The site on this target, a transcription regulator PadR N-terminal domain-containing protein, posed a mixed chemical problem. Its helices exposed aromatic and aliphatic side chains among acidic and basic ones, with polar loops alongside. A binder had to cover the greasy surface without burying charges that lacked partners.

Target sequence: MSEYSLKERVQMLTSSLVYGGPMTFEQIKKLDWLKNTSEYGILFYLREAERYEWIKTKCFKGDKPNIYSATAKGRKMADARD

Starting binder, a 120-residue nanobody: ELQLVESGGGLVQAGGSLTVSCAASGDTSSIRDMGWSRQAPGKERELVAEISDSGKTNYADTVKGRFTISRDNAKNTLYLQMNSLKPEDTAMYYCAALTSSSRGNATFHWGQGTQVTVSG

Modelled complex:
Amino acid sequence: MSEYSLKERVQMLTSSLVYGGPMTFEQIKKLDWLKNTSEYGILFYLREAERYEWIKTKCFKGDKPNIYSATAKGRKMADARD
Amino acid sequence: ELQLVESGGGLVQAGGSLTVSCAASGDTSSIRDMGWSRQAPGKERELVAEISDSGKTNYADTVKGRFTISRDNAKNTLYLQMNSLKPEDTAMYYCAALTSSSRGNATFHWGQGTQVTVSG
């Protein structure tokens, strides 16, 4: 059972990046509050966070992992909720 | 390029049933997980159901016991059978697929949605 809406979970993900700094997908999967969330769900949250412009994704050539980080807009969102 | 096209939406009476489908075409060989989300007017988007390429499923609590997700990997088609429909199930239903070229670079794709309206 989930007590948080999808938008609330996307906000929590953005806040994790604000306070924890940039992360790869594998690092995001290891966040305690996400340990029971599927890869599908986590990537959905990341896509929604990008759509809100709260995070940005740095992509690399080849098989280097993407890096996700909070934007200025995402930091402002996280501070307002704090 | 991967394309996802939903179909099967429509108007249905409360208590009724409806199946929506999602056909994947194009670069389908890297599809792993697929799923459904929905968004009602004035509401936030909600994850509904997901299914892995091995058939493992997960459902939102609001639809457990009423909705069934399934996929036909040979046809690259995803299904959502919706039973015991309620007016609160009224929403745009979006198909999505997770693809991966490597573990670290998974990509999420989604379709344009199909409208389900439950009156009653």
């Amino acid at each position: 059972m989930s007590e948080y809406s999808l938008k609330e979970r996307v906000q929590m993900l953005t806040s994790s990046l604000v306070y924890g700094g940039p992360m790869t997908f594998e690092q995001i999967k290891k966040l305690d509050w996400l340990k029971n969330t599927s890869e599908y769900g986590i990537l959905f949250y990341l896509r929604e966070a990008e759509r809100y412009e709260w995070i940005k994704t740095k992509c690399f050539k080849g098989d280097k992992p993407n890096i996700y980080s909070a934007t200025a807009k995402g930091r402002k969102m996280a501070d307002a909720r704090d | 390029e991967l394309q996802l096209v939903e179909s099967g939406g429509g108007l249905v009476q409360a208590g009724g049933s409806l199946t929506v489908s999602c056909a994947a075409s194009g670069d389908t060989s890297s599809i792993r997980d697929m799923g459904w989300s929905r968004q009602a007017p004035g509401k936030e988007r909600e994850l509904v159901a997901e299914i892995s390429d091995s058939g493992k499923t997960n459902y939102a609590d609001t639809v457990k016991g009423r909705f069934t997700i399934s996929r036909d990997n040979a046809k690259n088609t995803l299904y959502l059978q919706m039973n015991s429909l309620k007016p609160e199930d009224t929403a745009m239903y979006y198909c999505a697929a997770l693809t991966s070229s490597s573990r670290g670079n998974a990509t999420f794709h989604w379709g344009q949605g199909t409208q389900v309206t439950v009156s009653g």

All structures and outcomes here were computed predictions, and none was tested by experiment. Residues are numbered sequentially along each chain, not by an antibody scheme.

At the start, the binder's Asp33, Glu50, Ala96 and Phe108 surrounded target Tyr40, while its framework residues Ser37, Arg45 and Leu47 lay against target Phe44. Binder Arg32 formed a salt bridge with target Glu39. Each trial mutated the best binder so far, called the template, in its binding loops (CDR1, CDR2 or CDR3).

## Trial 1: Glu50Leu

Glu50Leu, in CDR2, was predicted to make the nanobody bind the target worse. The glutamate had hydrogen-bonded to target Ser38 and rested against target Tyr40. Leucine's side chain cannot form that bond, a plausible cost, although the variant had no reliable pose to confirm it. The starting design remained the template.

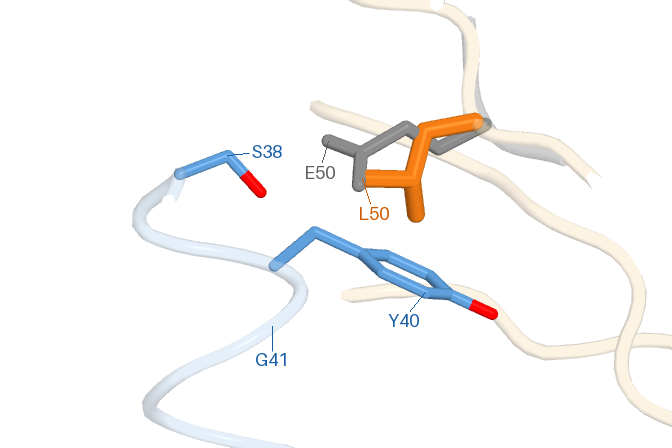
Glu50Leu laid onto the earlier design's pose, with the old side chain in gray, the new one in orange, and target Ser38, Tyr40 and Gly41 in blue. Throughout, dashed lines are the polar contacts of just the one model drawn; a bond that most other predictions lack is treated as absent in the text.

## Trial 2: Ala96Trp

For Ala96Trp, in CDR3, predicted binding was lower. Alanine's methyl group had sat against target Tyr40, and the variant could not be placed with confidence. The much larger indole ring probably lacked room, and alanine was kept.

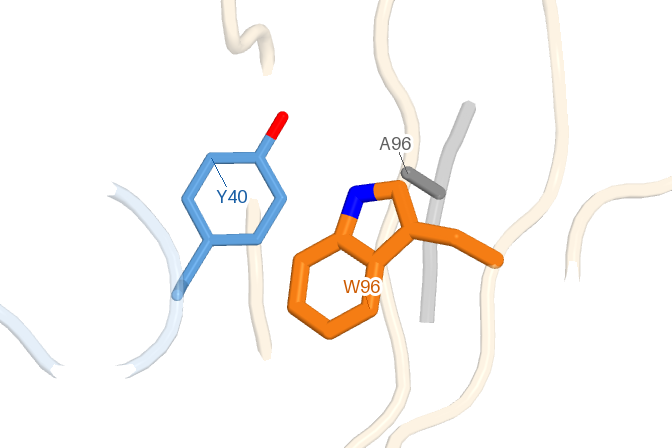
Ala96Trp beside target Tyr40.

## Trial 3: Ser100Arg and Arg103Ser

Carrying Ser100Arg and Arg103Ser in CDR3, the nanobody was predicted to be a stronger binder than the template. Neither original residue had touched the target consistently. Arg100 now lay against target Phe25 and formed salt bridges with target Glu26 and Glu39, despite the like charge of target Lys29 nearby. Ser103 met target Asp63.

Elsewhere, the backbone of binder Gly35 gained a hydrogen bond to target Tyr40, and binder Ala106 reached target Phe25. A cation between two carboxylates made chemical sense, but this trial could not divide the credit. Both mutations entered the template.

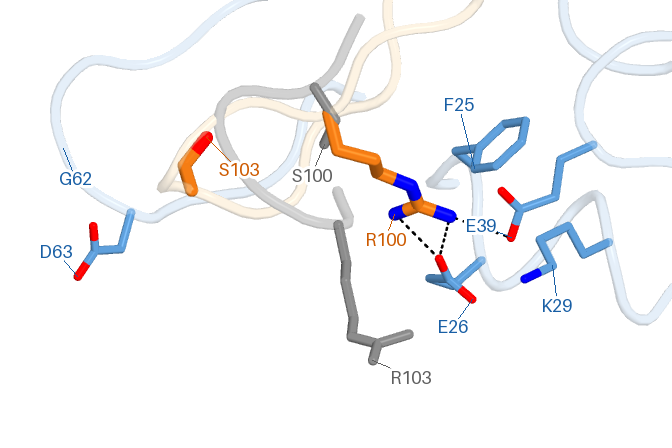
Ser100Arg and Arg103Ser with target Phe25, Glu26, Lys29, Glu39 and Asp63.

## Trial 4: Arg100Lys

Given Arg100Lys, predicted binding rose sharply. Lysine kept both salt bridges and the contact with target Phe25, stayed near target Lys29, and also packed against target Glu39. Its slim chain and compact charged tip may have fitted better than arginine's broad guanidinium group.

Binder Asp33 gained a hydrogen bond to the backbone of target Tyr40 while nearing the like charge of target Glu39. Binder Glu44 traded a hydrogen bond to the backbone of target Lys7 for one to target Tyr52, and binder Trp110 left target Arg47. Lys100 was carried forward.

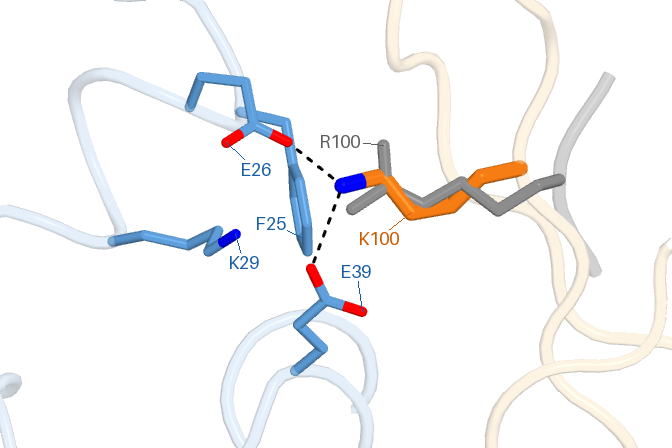
Arg100Lys among target Phe25, Glu26, Lys29 and Glu39.

## Trial 5: Ser102His and Ser103Tyr

There was reason to expect that Ser102His with Ser103Tyr made binding much weaker. Both CDR3 serines had hydrogen-bonded to target Asp63, and Ser103 had nestled against target Asp63, Lys64 and Pro65. His102 made no lasting contact, and Tyr103 merely leaned on Asp63. The salt bridge from binder Arg32 and the hydrogen bond from binder Asp33 also disappeared. Rings may have spoiled the close fit to this target loop, though neither mutation was tested alone. Neither was kept.

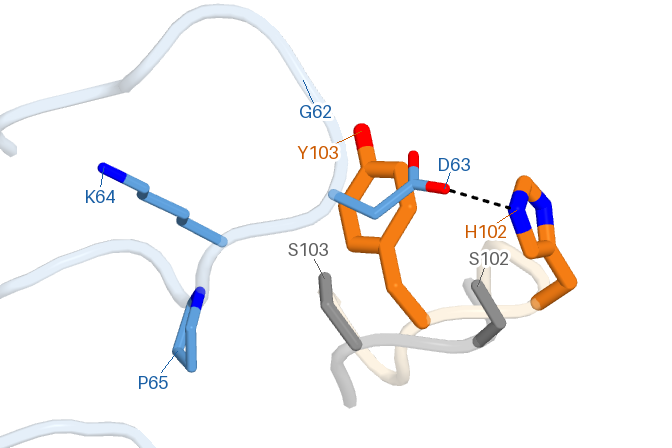
Ser102His and Ser103Tyr beside target Gly62, Asp63, Lys64 and Pro65.

## Trial 6: Asn58Asp and Gly104Met

Asn58Asp in CDR2 and Gly104Met in CDR3 amounted to a large predicted setback. Asn58 had only grazed target Ser38, as Gly104 had target Phe25 and Glu26, and neither replacement held a contact. Binder Arg32 and Asp33 again lost their polar bonds. The faint contacts at the mutated positions did not explain so large an effect, although losing a flexible glycine might have reshaped CDR3. The template was unchanged.

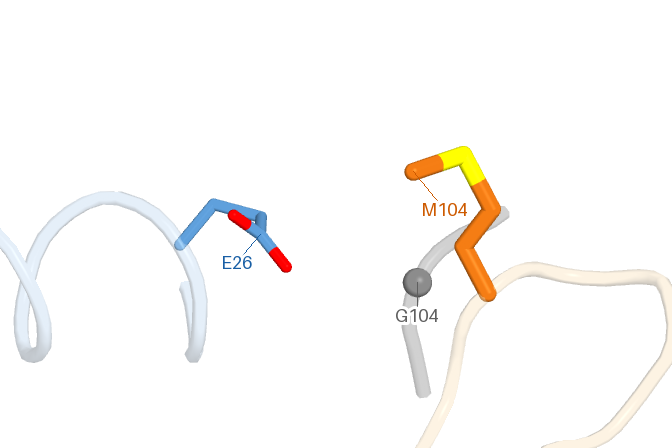
Gly104Met near target Glu26.

## Trial 7: Gly35Met

Gly35Met, in CDR1, was predicted to make the nanobody bind far worse. Glycine had lightly touched target Tyr40 in this template, and the variant gave no dependable pose. A position with so little contact may still have had no space for a side chain. Glycine stayed.

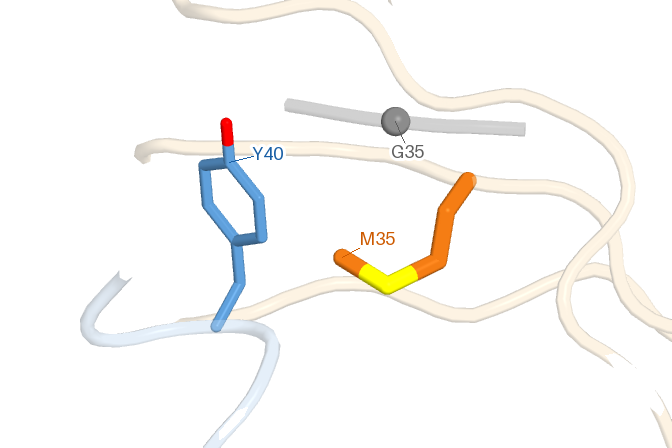
Gly35Met beside target Tyr40.

## Trial 8: Asp33Val

For Asp33Val, in CDR1, computed binding was much lower. Valine still touched target Tyr40 and removed a negative charge close to target Glu39, but it gave up the hydrogen bond to the Tyr40 backbone. Target Glu39 also lost its salt bridge with binder Arg32 and its packing with binder Lys100. Aspartate's polar network was apparently worth more than relief from the repulsion, and Asp33 was retained.

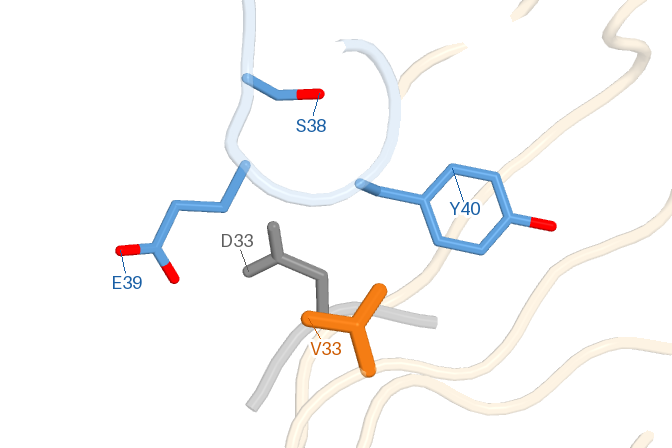
Asp33Val with target Ser38, Glu39 and Tyr40.

## Trial 9: Ser101Asp

Carrying Ser101Asp in CDR3, the nanobody was modelled as a weaker binder than the template. Serine had hydrogen-bonded to target Asp63, whereas aspartate found no stable partner. Binder Ser102 and Ser103 lost hydrogen bonds to Asp63 too. Replacing a hydroxyl donor with a carboxylate probably pushed this stretch away from the target's acid, so the effect spread to its neighbors. The mutation was dropped.

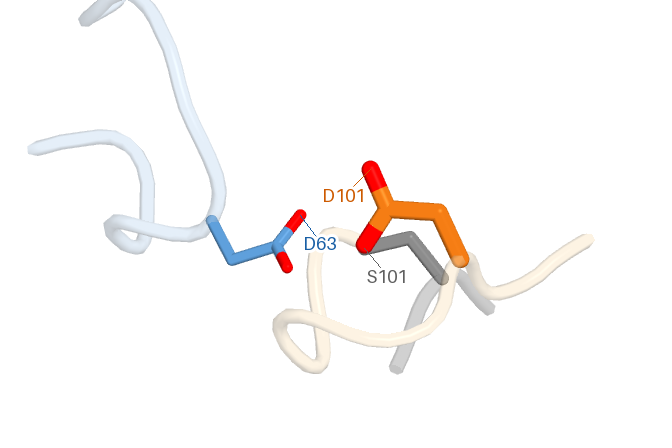
Ser101Asp near target Asp63.

## Trial 10: Met34Tyr and Ser103Tyr

Given Met34Tyr in CDR1 and Ser103Tyr in CDR3, predicted binding dropped steeply. Residue 34 only brushed target Tyr40 before and after. Tyr103 again reduced serine's many interactions to packing on target Asp63. Binder Ser101 lost its bond to that aspartate, and binder Asp33 lost its hold on target Tyr40. Suspicion fell on Ser103Tyr, shared with trial 5, but Met34Tyr could also have disturbed its neighbor Asp33. Both were discarded.

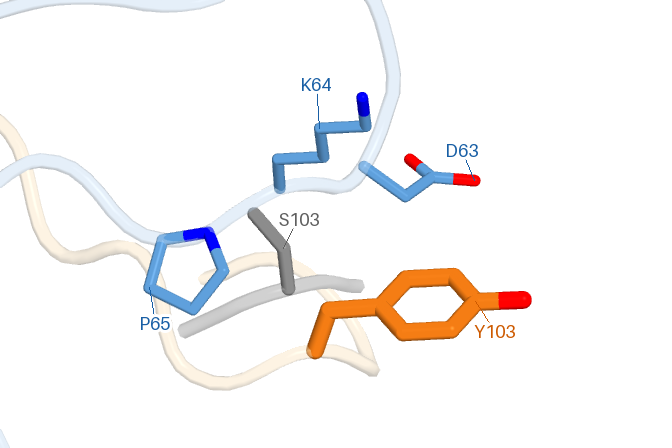
Ser103Tyr with target Asp63, Lys64 and Pro65.

## Trial 11: Ala106Val

Ala106Val, in CDR3, was expected to make binding neither stronger nor weaker. Valine touched target Phe25 and Leu43 just as alanine had, and binder Asp61 gained a hydrogen bond to the backbone of target Met1. This hydrophobic patch seemed to accept a little extra bulk without rewarding it. The template kept alanine.

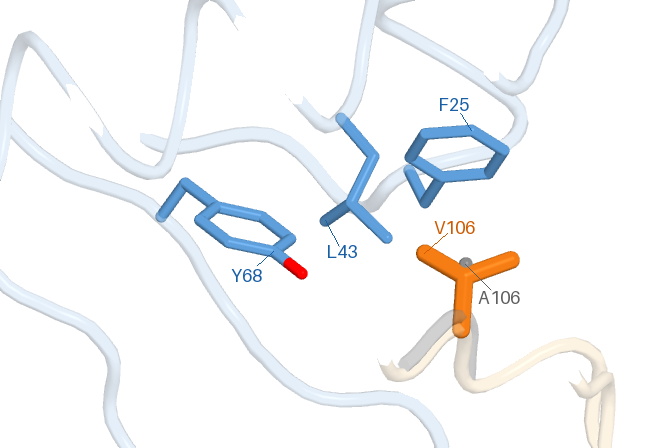
Ala106Val with target Phe25, Leu43 and Tyr68.

## Trial 12: Lys100Tyr

Lys100Tyr was a major setback in predicted binding. Tyrosine offered a hydrogen bond to target Glu39 in place of lysine's packing and its salt bridges to target Glu26 and Glu39. Binder Arg32 and Asp33 lost their polar bonds as well. A neutral ring was presumably a poor substitute for a cation between acids, and lysine stayed.

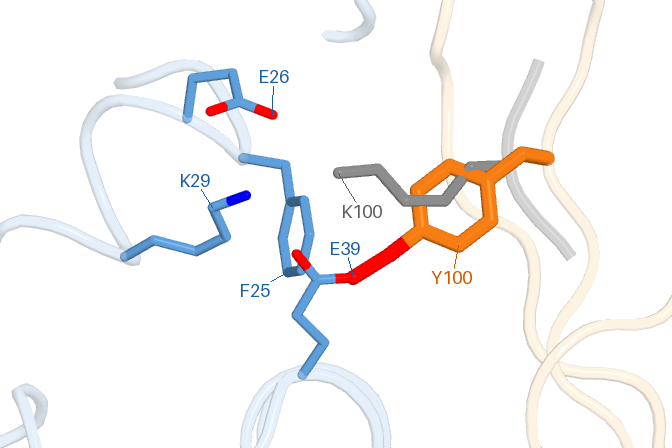
Lys100Tyr among target Phe25, Glu26, Lys29 and Glu39.

## Trial 13: Glu50Asp

Glu50Asp was predicted to make the nanobody bind the target better. Aspartate preserved both the hydrogen bond to target Ser38 and the packing on target Tyr40, so the contacts did not explain the gain. Read alongside Glu50Leu, the result suggested that the carboxylate was useful here, and that a shorter chain might hold it in place at less conformational cost. Asp50 joined the template.

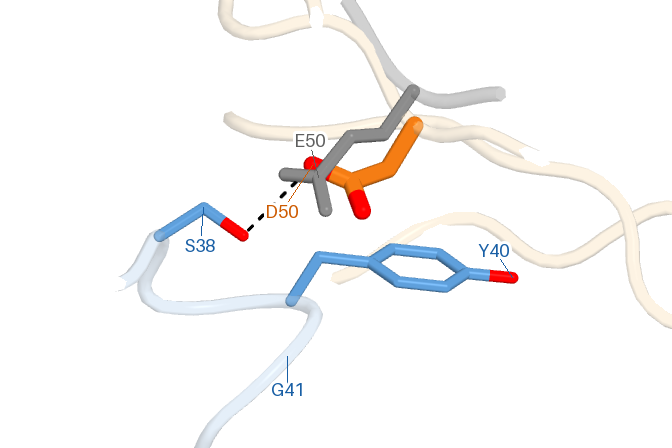
Glu50Asp with target Ser38, Tyr40 and Gly41.

## Trial 14: Gly35Tyr and Phe108Tyr

For Gly35Tyr in CDR1 with Phe108Tyr in CDR3, predicted binding was far lower. The Gly35 backbone had hydrogen-bonded to target Tyr40, and Phe108 had sat among target Tyr40, Leu43, Phe44 and Arg47. No trustworthy pose emerged. Crowding at position 35 would agree with Gly35Met, while the effect of the added hydroxyl at 108 remained unknown. Neither mutation was adopted.

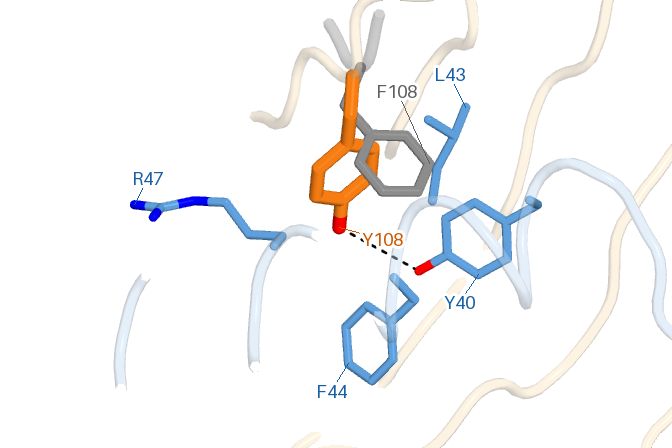
Phe108Tyr among target Tyr40, Leu43, Phe44 and Arg47.

## Trial 15: Ser102Tyr

Carrying Ser102Tyr, the nanobody was predicted to bind about as well as the template. Tyr102 still hydrogen-bonded to target Asp63, using its backbone, and binder Ser103 gained a bond to that aspartate's backbone. Position 102 could evidently accommodate a ring, which pointed further toward Ser103Tyr as the trouble in trial 5, without clearing histidine. Ser102 stayed.

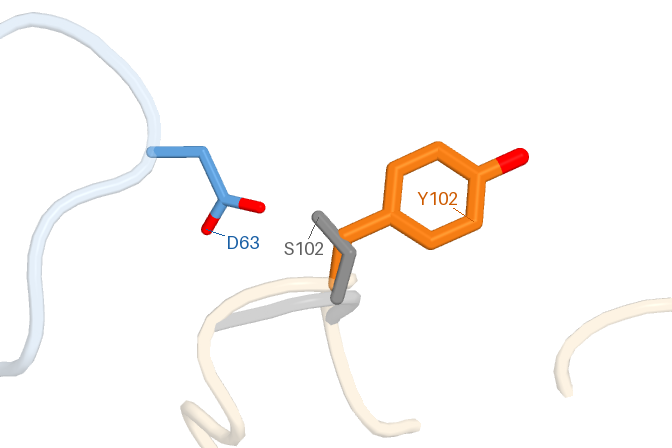
Ser102Tyr beside target Asp63.

## Trial 16: Lys100Ser

Given Lys100Ser, computed binding fell a long way. Restoring the original serine removed the salt bridges to target Glu26 and Glu39 and the packing on target Phe25 and Glu39. Binder Ser103 also lost a hydrogen bond to target Asp63 and its contacts with target Lys64 and Pro65. Lysine therefore seemed both to pair with the acids and to steady the nearby stretch of CDR3, and it was retained.

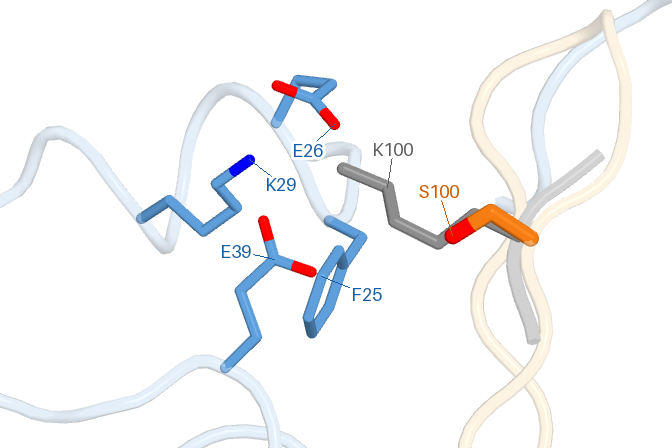
Lys100Ser with target Phe25, Glu26, Lys29 and Glu39.

## Trial 17: Ala96Trp

There was reason to expect that Ala96Trp, repeated on the current template, made binding much weaker. Alanine had still rested against target Tyr40, and the tryptophan variant again could not be placed reliably. The intervening mutations had apparently opened no room for it, and alanine remained.

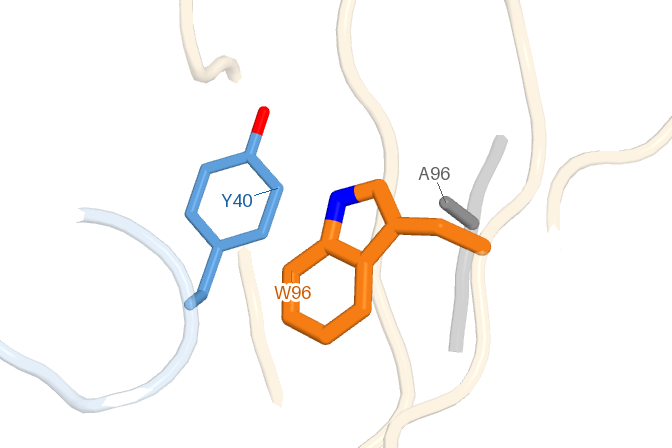
Ala96Trp next to target Tyr40.

## What the predictions favored

The best design came from trial 13. It carried Glu50Asp, Ser100Lys and Arg103Ser relative to the starting binder, and its predicted binding was far better, with a confidently modelled interface.

Final sequence: ELQLVESGGGLVQAGGSLTVSCAASGDTSSIRDMGWSRQAPGKERELVADISDSGKTNYADTVKGRFTISRDNAKNTLYLQMNSLKPEDTAMYYCAALTKSSSGNATFHWGQGTQVTVSG

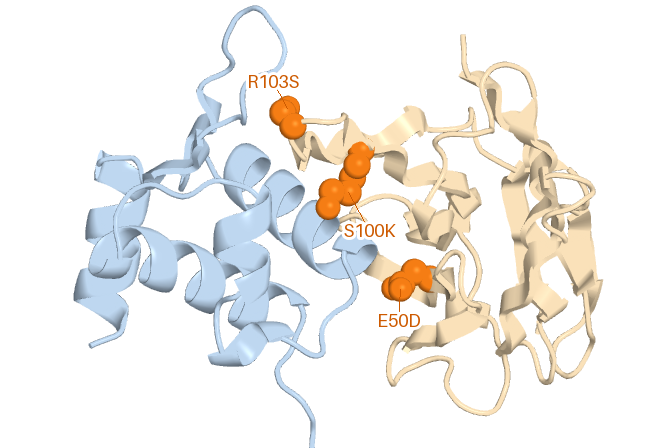
The whole final complex, with the target in pale blue, the binder in pale orange, and the side chains that differ from the start as orange spheres.

The predictions favored a close fit around target Tyr40, with glycine at binder position 35, alanine at 96, and hydrogen-bonding aspartates at 33 and 50. Binder Phe108, Leu47, Leu98 and Trp110 covered the hydrophobic surface of target Tyr40, Leu43 and Phe44, while binder Arg32 paired with target Glu39 and binder Asn105 bonded to the backbone of target Lys64 and Asn66. None of those six was tested alone. Binder positions 102 and 106 had some latitude, accepting tyrosine and valine respectively.

The changes to avoid were bulk at binder positions 35 and 96, hydrophobic replacements at 33 and 50, a neutral residue at 100, an acid at 101 and, less certainly, a large ring at 103. Beyond the hydrophobic center, the predictions favored a positive charge at binder position 100, best supplied by lysine, between target Glu26 and Glu39, with small hydroxyl side chains at binder positions 101 and 103 facing the target's Asp63 loop.